# Fitting a nanobody to the strands and loops of a cupin protein

How does a binder grip a surface that mixes nonpolar side chains, charges and exposed backbone? This site on a cupin domain-containing protein from Gemmatimonadota asks a nanobody to cover the first without burying the others unpartnered.

Target sequence: MKVMDVSAAAAAAVSANPTRPATAVVHDTPAVRLVVFRIEPGQQVAPHTNPGTVLLTVLSGRGTISGDGETHEVGEGSLVAYSRGELHAMRAGAEPFCLLATIIHPA

Starting nanobody: EVQLVESGGGLVQTGDSLRLSCAASGSTSNIYVMAWFRQAPGKQRELVARVMKDGGIYYADFAKVRFTISRDTAKQTVYLQMSSLRPEDTAVYYCAVIQAFKWYWGQGTQVTVSS

A model of the two together, with the target as the first chain:
Amino acid sequence: MKVMDVSAAAAAAVSANPTRPATAVVHDTPAVRLVVFRIEPGQQVAPHTNPGTVLLTVLSGRGTISGDGETHEVGEGSLVAYSRGELHAMRAGAEPFCLLATIIHPA
Amino acid sequence: EVQLVESGGGLVQTGDSLRLSCAASGSTSNIYVMAWFRQAPGKQRELVARVMKDGGIYYADFAKVRFTISRDTAKQTVYLQMSSLRPEDTAVYYCAVIQAFKWYWGQGTQVTVSS
């Protein structure tokens, strides 16, 4: 049993490049990887893909999340479930946008 | 704002090939993805294929064998080469791009595949 404070992890996350969001891996197993993101106003995660199943949970703030042919504004408590191979893109709004990414690896 | 114009649709017979083209014009900077979607009558719009700015390509399962997406960066144009067409490929085909985290759509081009 492992108990993690994902909000504290997002707040403490650092980025080697100040133009890119801060990230931290909080859990990493052969089955699942959990990553926290802190995206500041003016920062973004450009469109990309993952071979696994990706869930994004909004921990705090508001921002924009895009998939294939869709873009949604979301806030705290929102969960975005991507199809496998679907496009992922995220951008902060006017305040810091913190996400938990749950990545379920392909079998 | 980016503008998209599709061309190349039409009426063809089962087994024929078609090449769809989509030219992007206007504000074309920072186009991360160019894609083709289709919508058959009474069905939801579905992704056919997409090409990423870095060259990464994705095909829907029904398209993997028979369709090829390509991008001409100099012309800001995306193509869909469709081979071995079947009646179930009958749909309006839409060009789409993501730019500044917003999807932009062409007006669509009709593809009709007869027996």
């Amino acid at each position: 049993m492992k108990v993690m404070d994902v909000s504290a992890a997002a707040a403490a996350a650092v980025s080697a490049n100040p133009t890119r969001p801060a990230t931290a891996v909080v859990h990493d197993t052969p089955a699942v990887r959990l990553v926290v993101f802190r995206i500041e106003p003016g920062q973004q995660v450009a469109p990309h893909t993952n071979p696994g199943t990706v869930l994004l949970t909004v921990l705090s703030g508001r921002g924009t999340i895009s998939g294939d042919g869709e873009t949604h504004e979301v806030g705290e408590g929102s969960l975005v479930a991507y199809s496998r191979g679907e496009l992922h893109a995220m951008r902060a709004g006017a305040e810091p946008f913190c996400l938990l990414a749950t990545i379920i690896h392909p079998a | 704002e980016v503008q998209l114009v599709e061309s190349g649709g039409g009426l063809v017979q089962t087994g024929d090939s078609l090449r769809l083209s989509c030219a992007a014009s206007g504000s074309t900077s920072n186009i991360y993805v160019m894609a083709w979607f289709r919508q058959a009558p009474g069905k939801q719009r579905e992704l056919v294929a997409r090409v990423m700015k870095d060259g990464g390509i994705y095909y829907a399962d029904f398209a993997k064998v028979r369709f090829t997406i390509s991008r001409d960066t100099a012309k800001q144009t995306v193509y869909l080469q469709m081979s071995s067409l079947r009646p179930e490929d009958t749909a309006v085909y839409y060009c789409a791009v993501i730019q500044a985290f917003k999807w932009y759509w062409g007006q669509g081009t009709q593809v009709t595949v007869s027996s």

Every structure and binding effect here is a prediction, and none of these binders has been made or assayed. Numbering runs sequentially along each chain, without an antibody scheme.

Initially, the binder's CDR1 and CDR2 loops lie against the target's Pro47 and Leu87, with binder Arg50 pairing with target Asp68. CDR3 reaches the target's strands and its loop around Gly69. Each design below modifies the best nanobody so far, called the reference, and is compared with it.

## Aspartate in place of Tyr58, tyrosine in place of Phe101

What follows from an acid in CDR2 and an extra hydroxyl in CDR3? Predicted affinity decreases, so the starting design remains the reference.

Phe101 rests against the target's Gln44, Ala89, Met90 and Arg91. Tyrosine keeps only Arg91 of these, shifting toward target Thr64 and Ser66. Asp58 loses tyrosine's faint contact with target Arg84 and Gly85. Either substitution could be responsible.

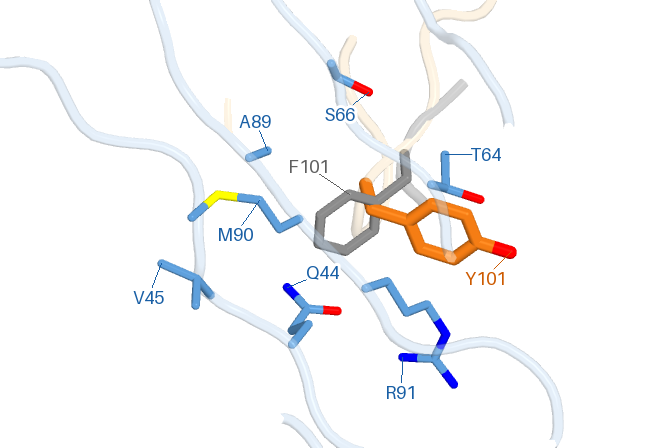
Tyrosine in place of Phe101 near target Gln44, Ala89 and Arg91, with the old side chain gray, the new one orange and target residues blue. Dashes in these pictures mark polar contacts in a single prediction; the text counts only contacts that most of the models share.

## Tryptophan in place of Ala100, arginine in place of Trp103

Can CDR3 take a new ring while another becomes a cation? The predicted effect is strongly negative, and both substitutions are dropped.

In the reference, Trp103 covers target Asp68 through Glu70 and hydrogen-bonds to that loop's backbone, while Ala100's backbone bonds to target Arg91. The new design has no reliably modelled position, so its contacts cannot assign blame.

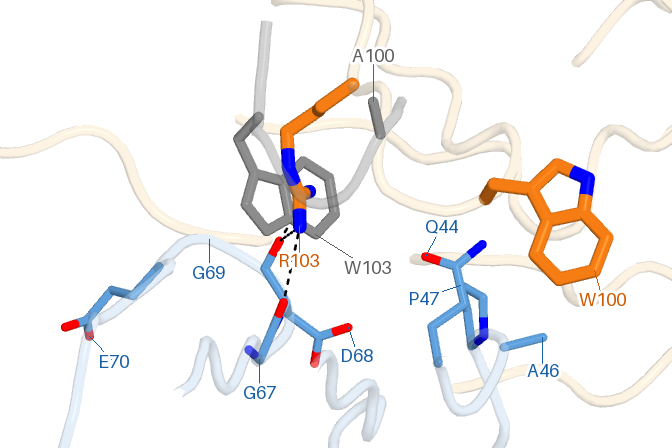
Tryptophan in place of Ala100 and arginine in place of Trp103, with target Pro47 and Gly67 through Glu70.

## Asparagine in place of Arg50, tyrosine in place of Ala100

What if CDR2 loses a charge and CDR3 gains bulk? Predicted affinity decreases sharply, and the reference stands.

Again, no dependable binding arrangement emerges. Asparagine is too short and uncharged to reproduce Arg50's salt bridge with target Asp68, but crowding at binder position 100 is also possible.

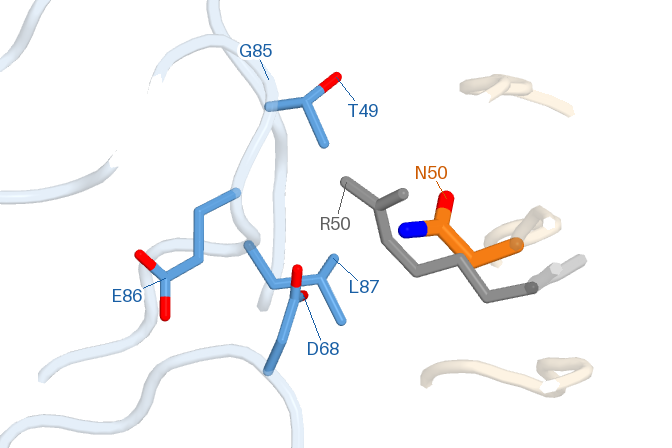
Asparagine in place of Arg50, with target Asp68, Gly85 and Leu87.

## Tryptophan in place of Phe101, threonine in place of Lys102

How does CDR3 fare with a larger ring and a shorter neighbor? The pair is predicted to be tolerated, without enough benefit to change the reference.

Trp101 keeps phenylalanine's partners and adds hydrogen bonds to the backbone of target Val45 and Met90. Thr102, like lysine, only grazes target Thr71. The new bonds may merely repay the cost of displacing water.

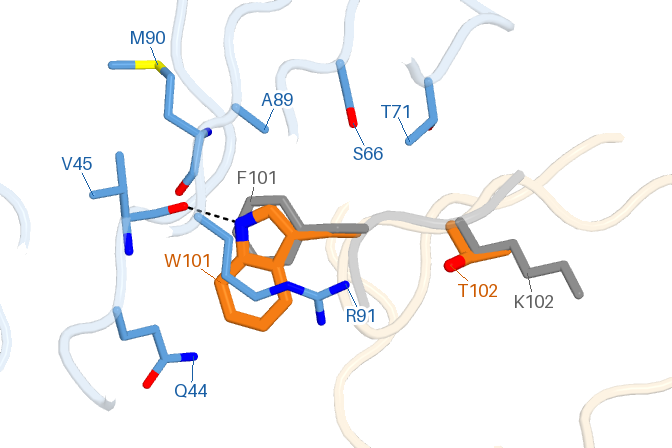
Tryptophan in place of Phe101 and threonine in place of Lys102, with target Val45, Thr71 and Met90.

## Alanine in place of Val33

What does trimming this CDR1 side chain do? Predicted affinity increases, and this design becomes the reference.

Alanine largely gives up valine's contact with target Leu87, and binder Trp103 loses some contacts too. However, the binder's Met52, Tyr58 and Ile98 now reach target Thr49, Gly85 and Pro47, respectively. Removing bulk plausibly lets the surrounding loops settle closer.

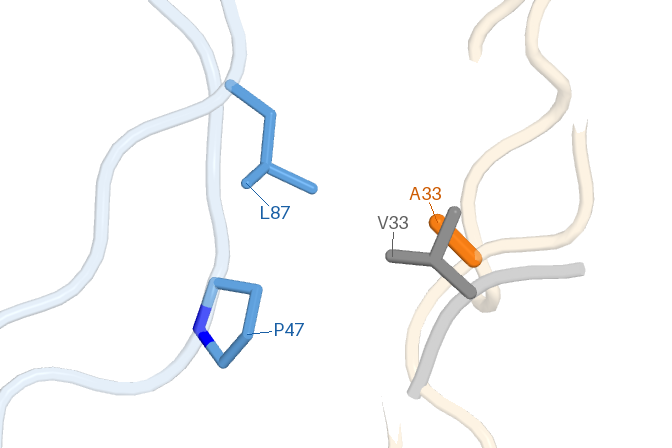
Alanine in place of Val33, with target Pro47 and Leu87.

## Tryptophan in place of Ala33

How does the same position respond to a large ring? The substitution is predicted to be severely damaging, so Ala33 stays.

Tryptophan touches target Pro47, Thr49 and Leu87, but the binder's Tyr32 and Met52 lose Pro47. The ring seems to displace its neighbors, consistent with a space that suits alanine better than valine.

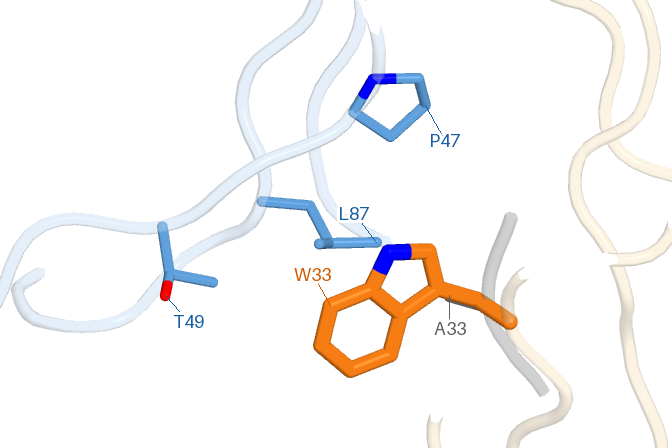
Tryptophan in place of Ala33, with target Pro47, Thr49 and Leu87.

## Tyrosine in place of Lys102

Does an aromatic residue matter at this CDR3 position? Predicted affinity hardly moves, and Lys102 is retained.

Where lysine brushes target Thr71, tyrosine lies against it and hydrogen-bonds to target Arg91. Meanwhile, binder Met52 loses target Pro47, so gains and losses may cancel.

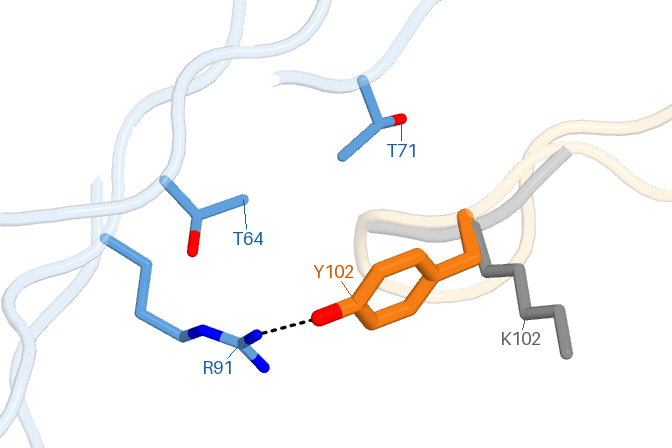
Tyrosine in place of Lys102, with target Thr71 and Arg91.

## Isoleucine in place of Met52, glutamine in place of Tyr58

What comes of a branched side chain and an amide in CDR2? The predicted effect is negative, leaving the reference unchanged.

Flexible Met52 spans the target's Pro47, His48, Thr49 and Leu87, whereas the shorter isoleucine only skims Thr49 and Leu87. Gln58 keeps contact with target Gly85 and adds a bond to the backbone of target Arg84. Lost packing at position 52 is the likelier cause, though it is not isolated.

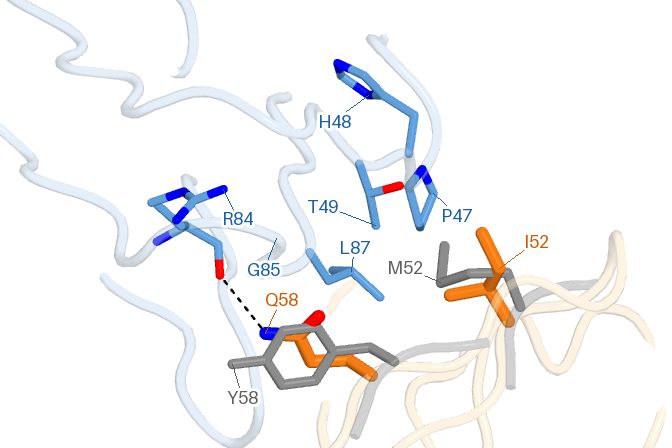
Isoleucine in place of Met52 and glutamine in place of Tyr58, with target Pro47, Thr49, Arg84 and Leu87.

## Serine in place of Gly56, phenylalanine in place of Ile98

How do a hydroxyl in CDR2 and a ring in CDR3 combine? They are predicted to be advantageous, and both enter the reference.

Phe98 keeps isoleucine's contacts with target Pro47 and Leu87 and extends to Ser66 and Ala89. Neither glycine nor serine at 56 holds a lasting contact. Broader coverage by the ring probably helps, although serine could influence loop shape.

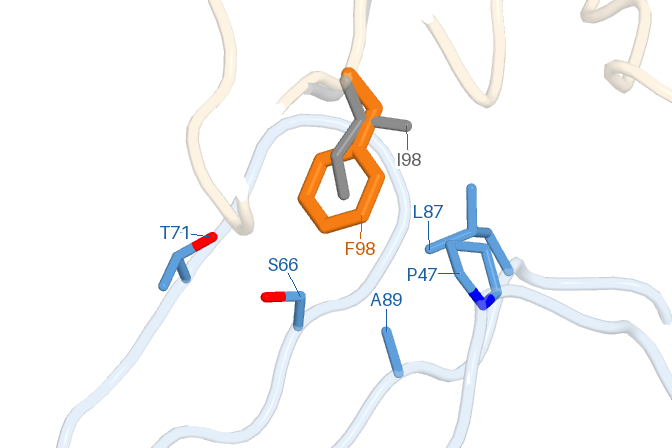
Phenylalanine in place of Ile98, with target Pro47, Ser66, Leu87 and Ala89.

## Leucine in place of Tyr32, serine in place of Tyr58

What happens when CDR1 and CDR2 each lose a ring? The predicted effect is neutral, and neither substitution is adopted.

Leu32 meets target Pro47 as tyrosine does, while Ser58 nearly loses target Gly85. Neither ring appears essential.

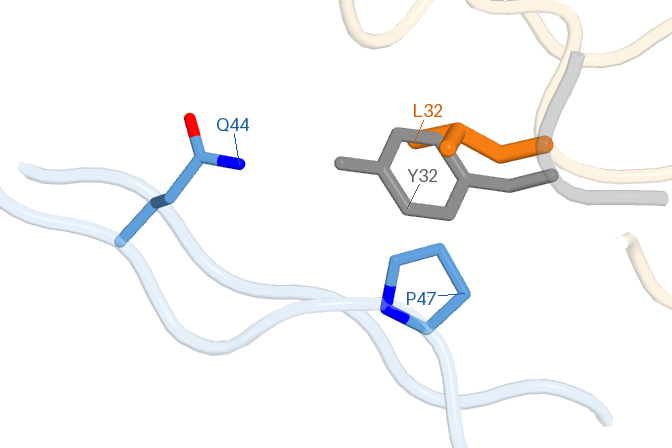
Leucine in place of Tyr32, with target Gln44 and Pro47.

## Lysine in place of Trp103

Can a cation serve where CDR3 meets the target's acidic loop? Predicted affinity decreases steeply, so Trp103 stays.

Tryptophan lies across target Gly67 through Glu70 and hydrogen-bonds to Gly67's backbone. With lysine, the model cannot place the binder convincingly. This lone substitution suggests that a broad ring matters more here than complementary charge, which also fits the earlier arginine design.

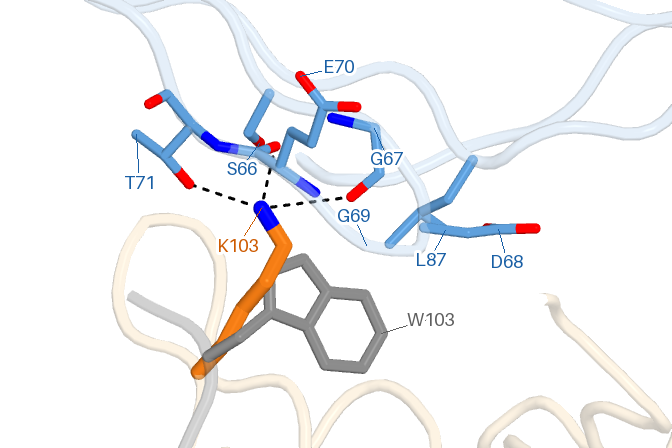
Lysine in place of Trp103, with target Gly67 through Glu70.

## Glutamate in place of Tyr32, arginine in place of Tyr58

What if those tyrosines in CDR1 and CDR2 become charged? The predicted effect is positive, making this the new reference.

Glu32 preserves the contact with target Pro47. Arg58 trades target Gly85 for a salt bridge to Asp68, a hydrogen bond to Ser83 and contact with Glu86. Binder framework residues Phe37 and Leu47 lose target Asp68. The charge pairing is an appealing explanation, but the substitutions cannot be credited separately.

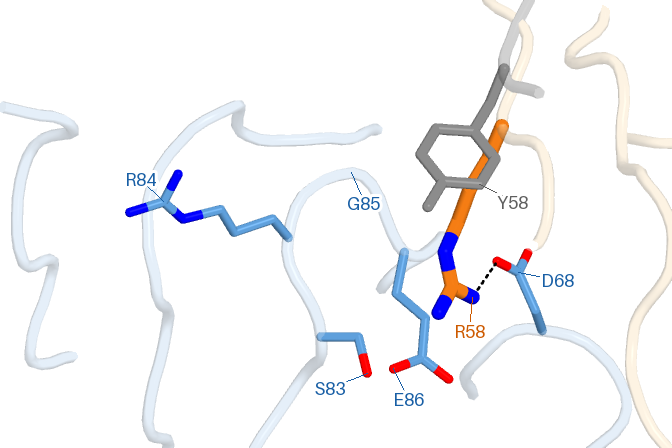
Arginine in place of Tyr58, with target Asp68, Ser83 and Glu86.

## Threonine in place of Ser56

Does an added methyl group in CDR2 register? It is predicted to be tolerated with no clear gain, and Ser56 remains.

Both residues make only glancing contact with target Thr49, as expected at the rim of an interface.

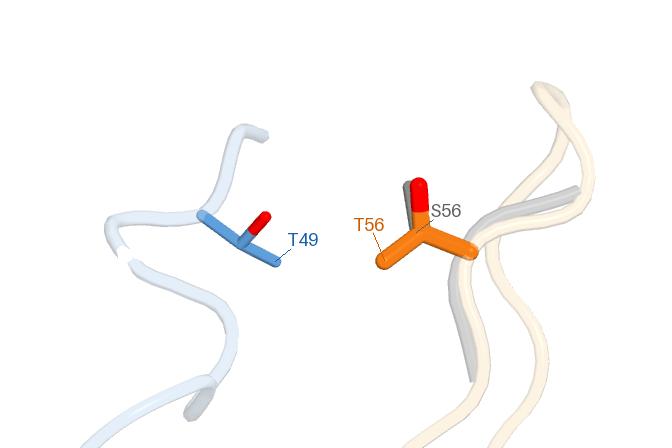
Threonine in place of Ser56, with target Thr49.

## Serine in place of Arg50, tryptophan in place of Arg58

What results from exchanging these CDR2 arginines for neutral residues? Predicted affinity decreases greatly, and both arginines are kept.

Ser50 has no stable target partner, while Trp58 turns to target Arg84 and Gly85. The target's Asp68 loses its salt bridges but gains nonpolar binder Phe37 as a neighbor, probably a poor exchange for a carboxylate.

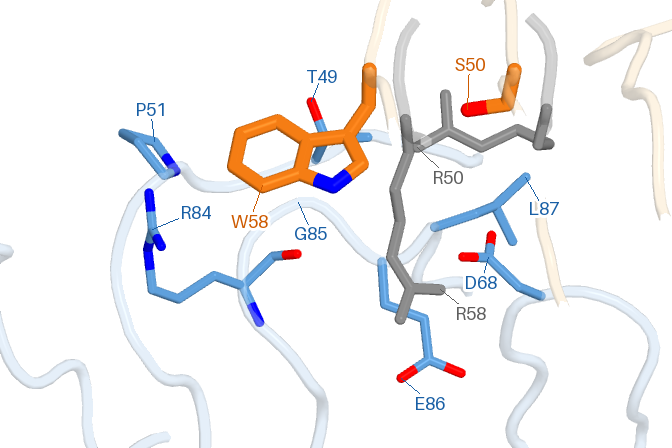
Serine in place of Arg50 and tryptophan in place of Arg58, with target Asp68, Arg84 and Gly85.

## Serine in place of Arg50, leucine in place of Phe101

How does that serine fare alongside an aliphatic residue in CDR3? The pair is predicted to be highly damaging, and the reference holds.

Ser50 again forfeits the links to target Asp68 and Gly85, and binder Arg58 loses its bond to target Ser83. Of phenylalanine's partners, Leu101 retains only target Arg91. Both losses could contribute.

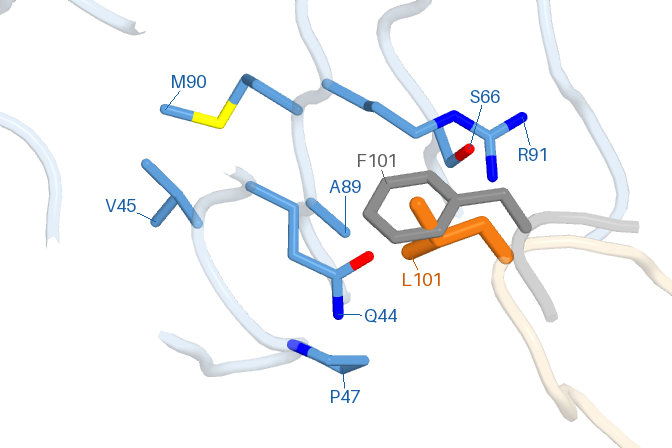
Leucine in place of Phe101, with target Gln44, Ala89, Met90 and Arg91.

## Tyrosine in place of Arg58, glycine in place of Ala100

What does restoring CDR2's tyrosine do when CDR3 also loses a methyl group? Predicted affinity is essentially unchanged, so the reference is retained.

Tyr58 returns to target Gly85, giving up the salt bridge, while the binder's Phe37 and Leu47 regain target Asp68. Gly100, like alanine, scarcely meets target Arg91. Unless glycine offsets a loss, Arg58's salt bridge is dispensable, which cautions against crediting it for the earlier gain.

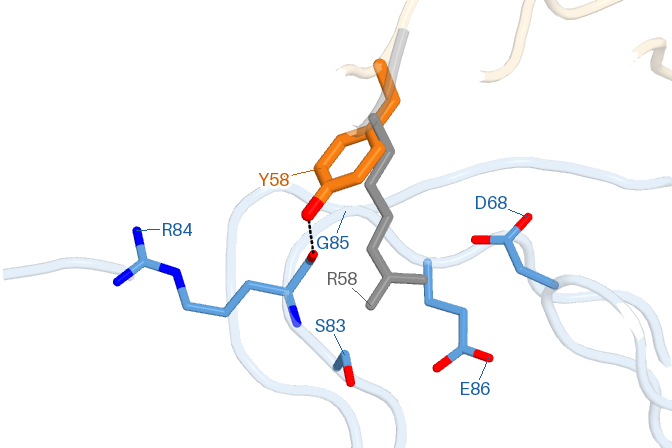
Tyrosine in place of Arg58, with target Asp68, Ser83 and Gly85.

## The resulting nanobody

The best design carries Glu32, Ala33, Ser56, Arg58 and Phe98. Its interface is confidently modelled, and its predicted affinity is far above that of the start.

Final sequence: EVQLVESGGGLVQTGDSLRLSCAASGSTSNIEAMAWFRQAPGKQRELVARVMKDGSIRYADFAKVRFTISRDTAKQTVYLQMSSLRPEDTAVYYCAVFQAFKWYWGQGTQVTVSS

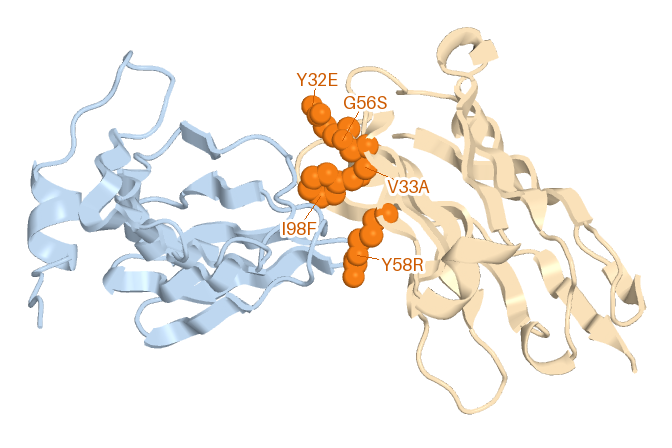
The final complex, with the target pale blue, the binder pale orange and side chains that differ from the start as orange spheres.

## What this target asks of a binder

The predictions favor an aromatic CDR3: Trp103 across the target's Gly67 to Glu70 loop, Phe98 between target Pro47 and Ala89, and phenylalanine or tryptophan at 101 against target Met90 and Arg91. In CDR2, they favor Arg50 paired with target Asp68 and flexible Met52 over target Pro47 and Leu87. Evidence for positions 50, 52, 98 and 101 comes only from paired substitutions.

Binder position 33 is best kept small, while 32, 56, 58 and 102 allow more variety. The predictions argue against bulk at 33, a cation at 103 and, less certainly, large rings at 100 or shortening Arg50. Extra contacts appear worthwhile only when the surrounding interface still fits.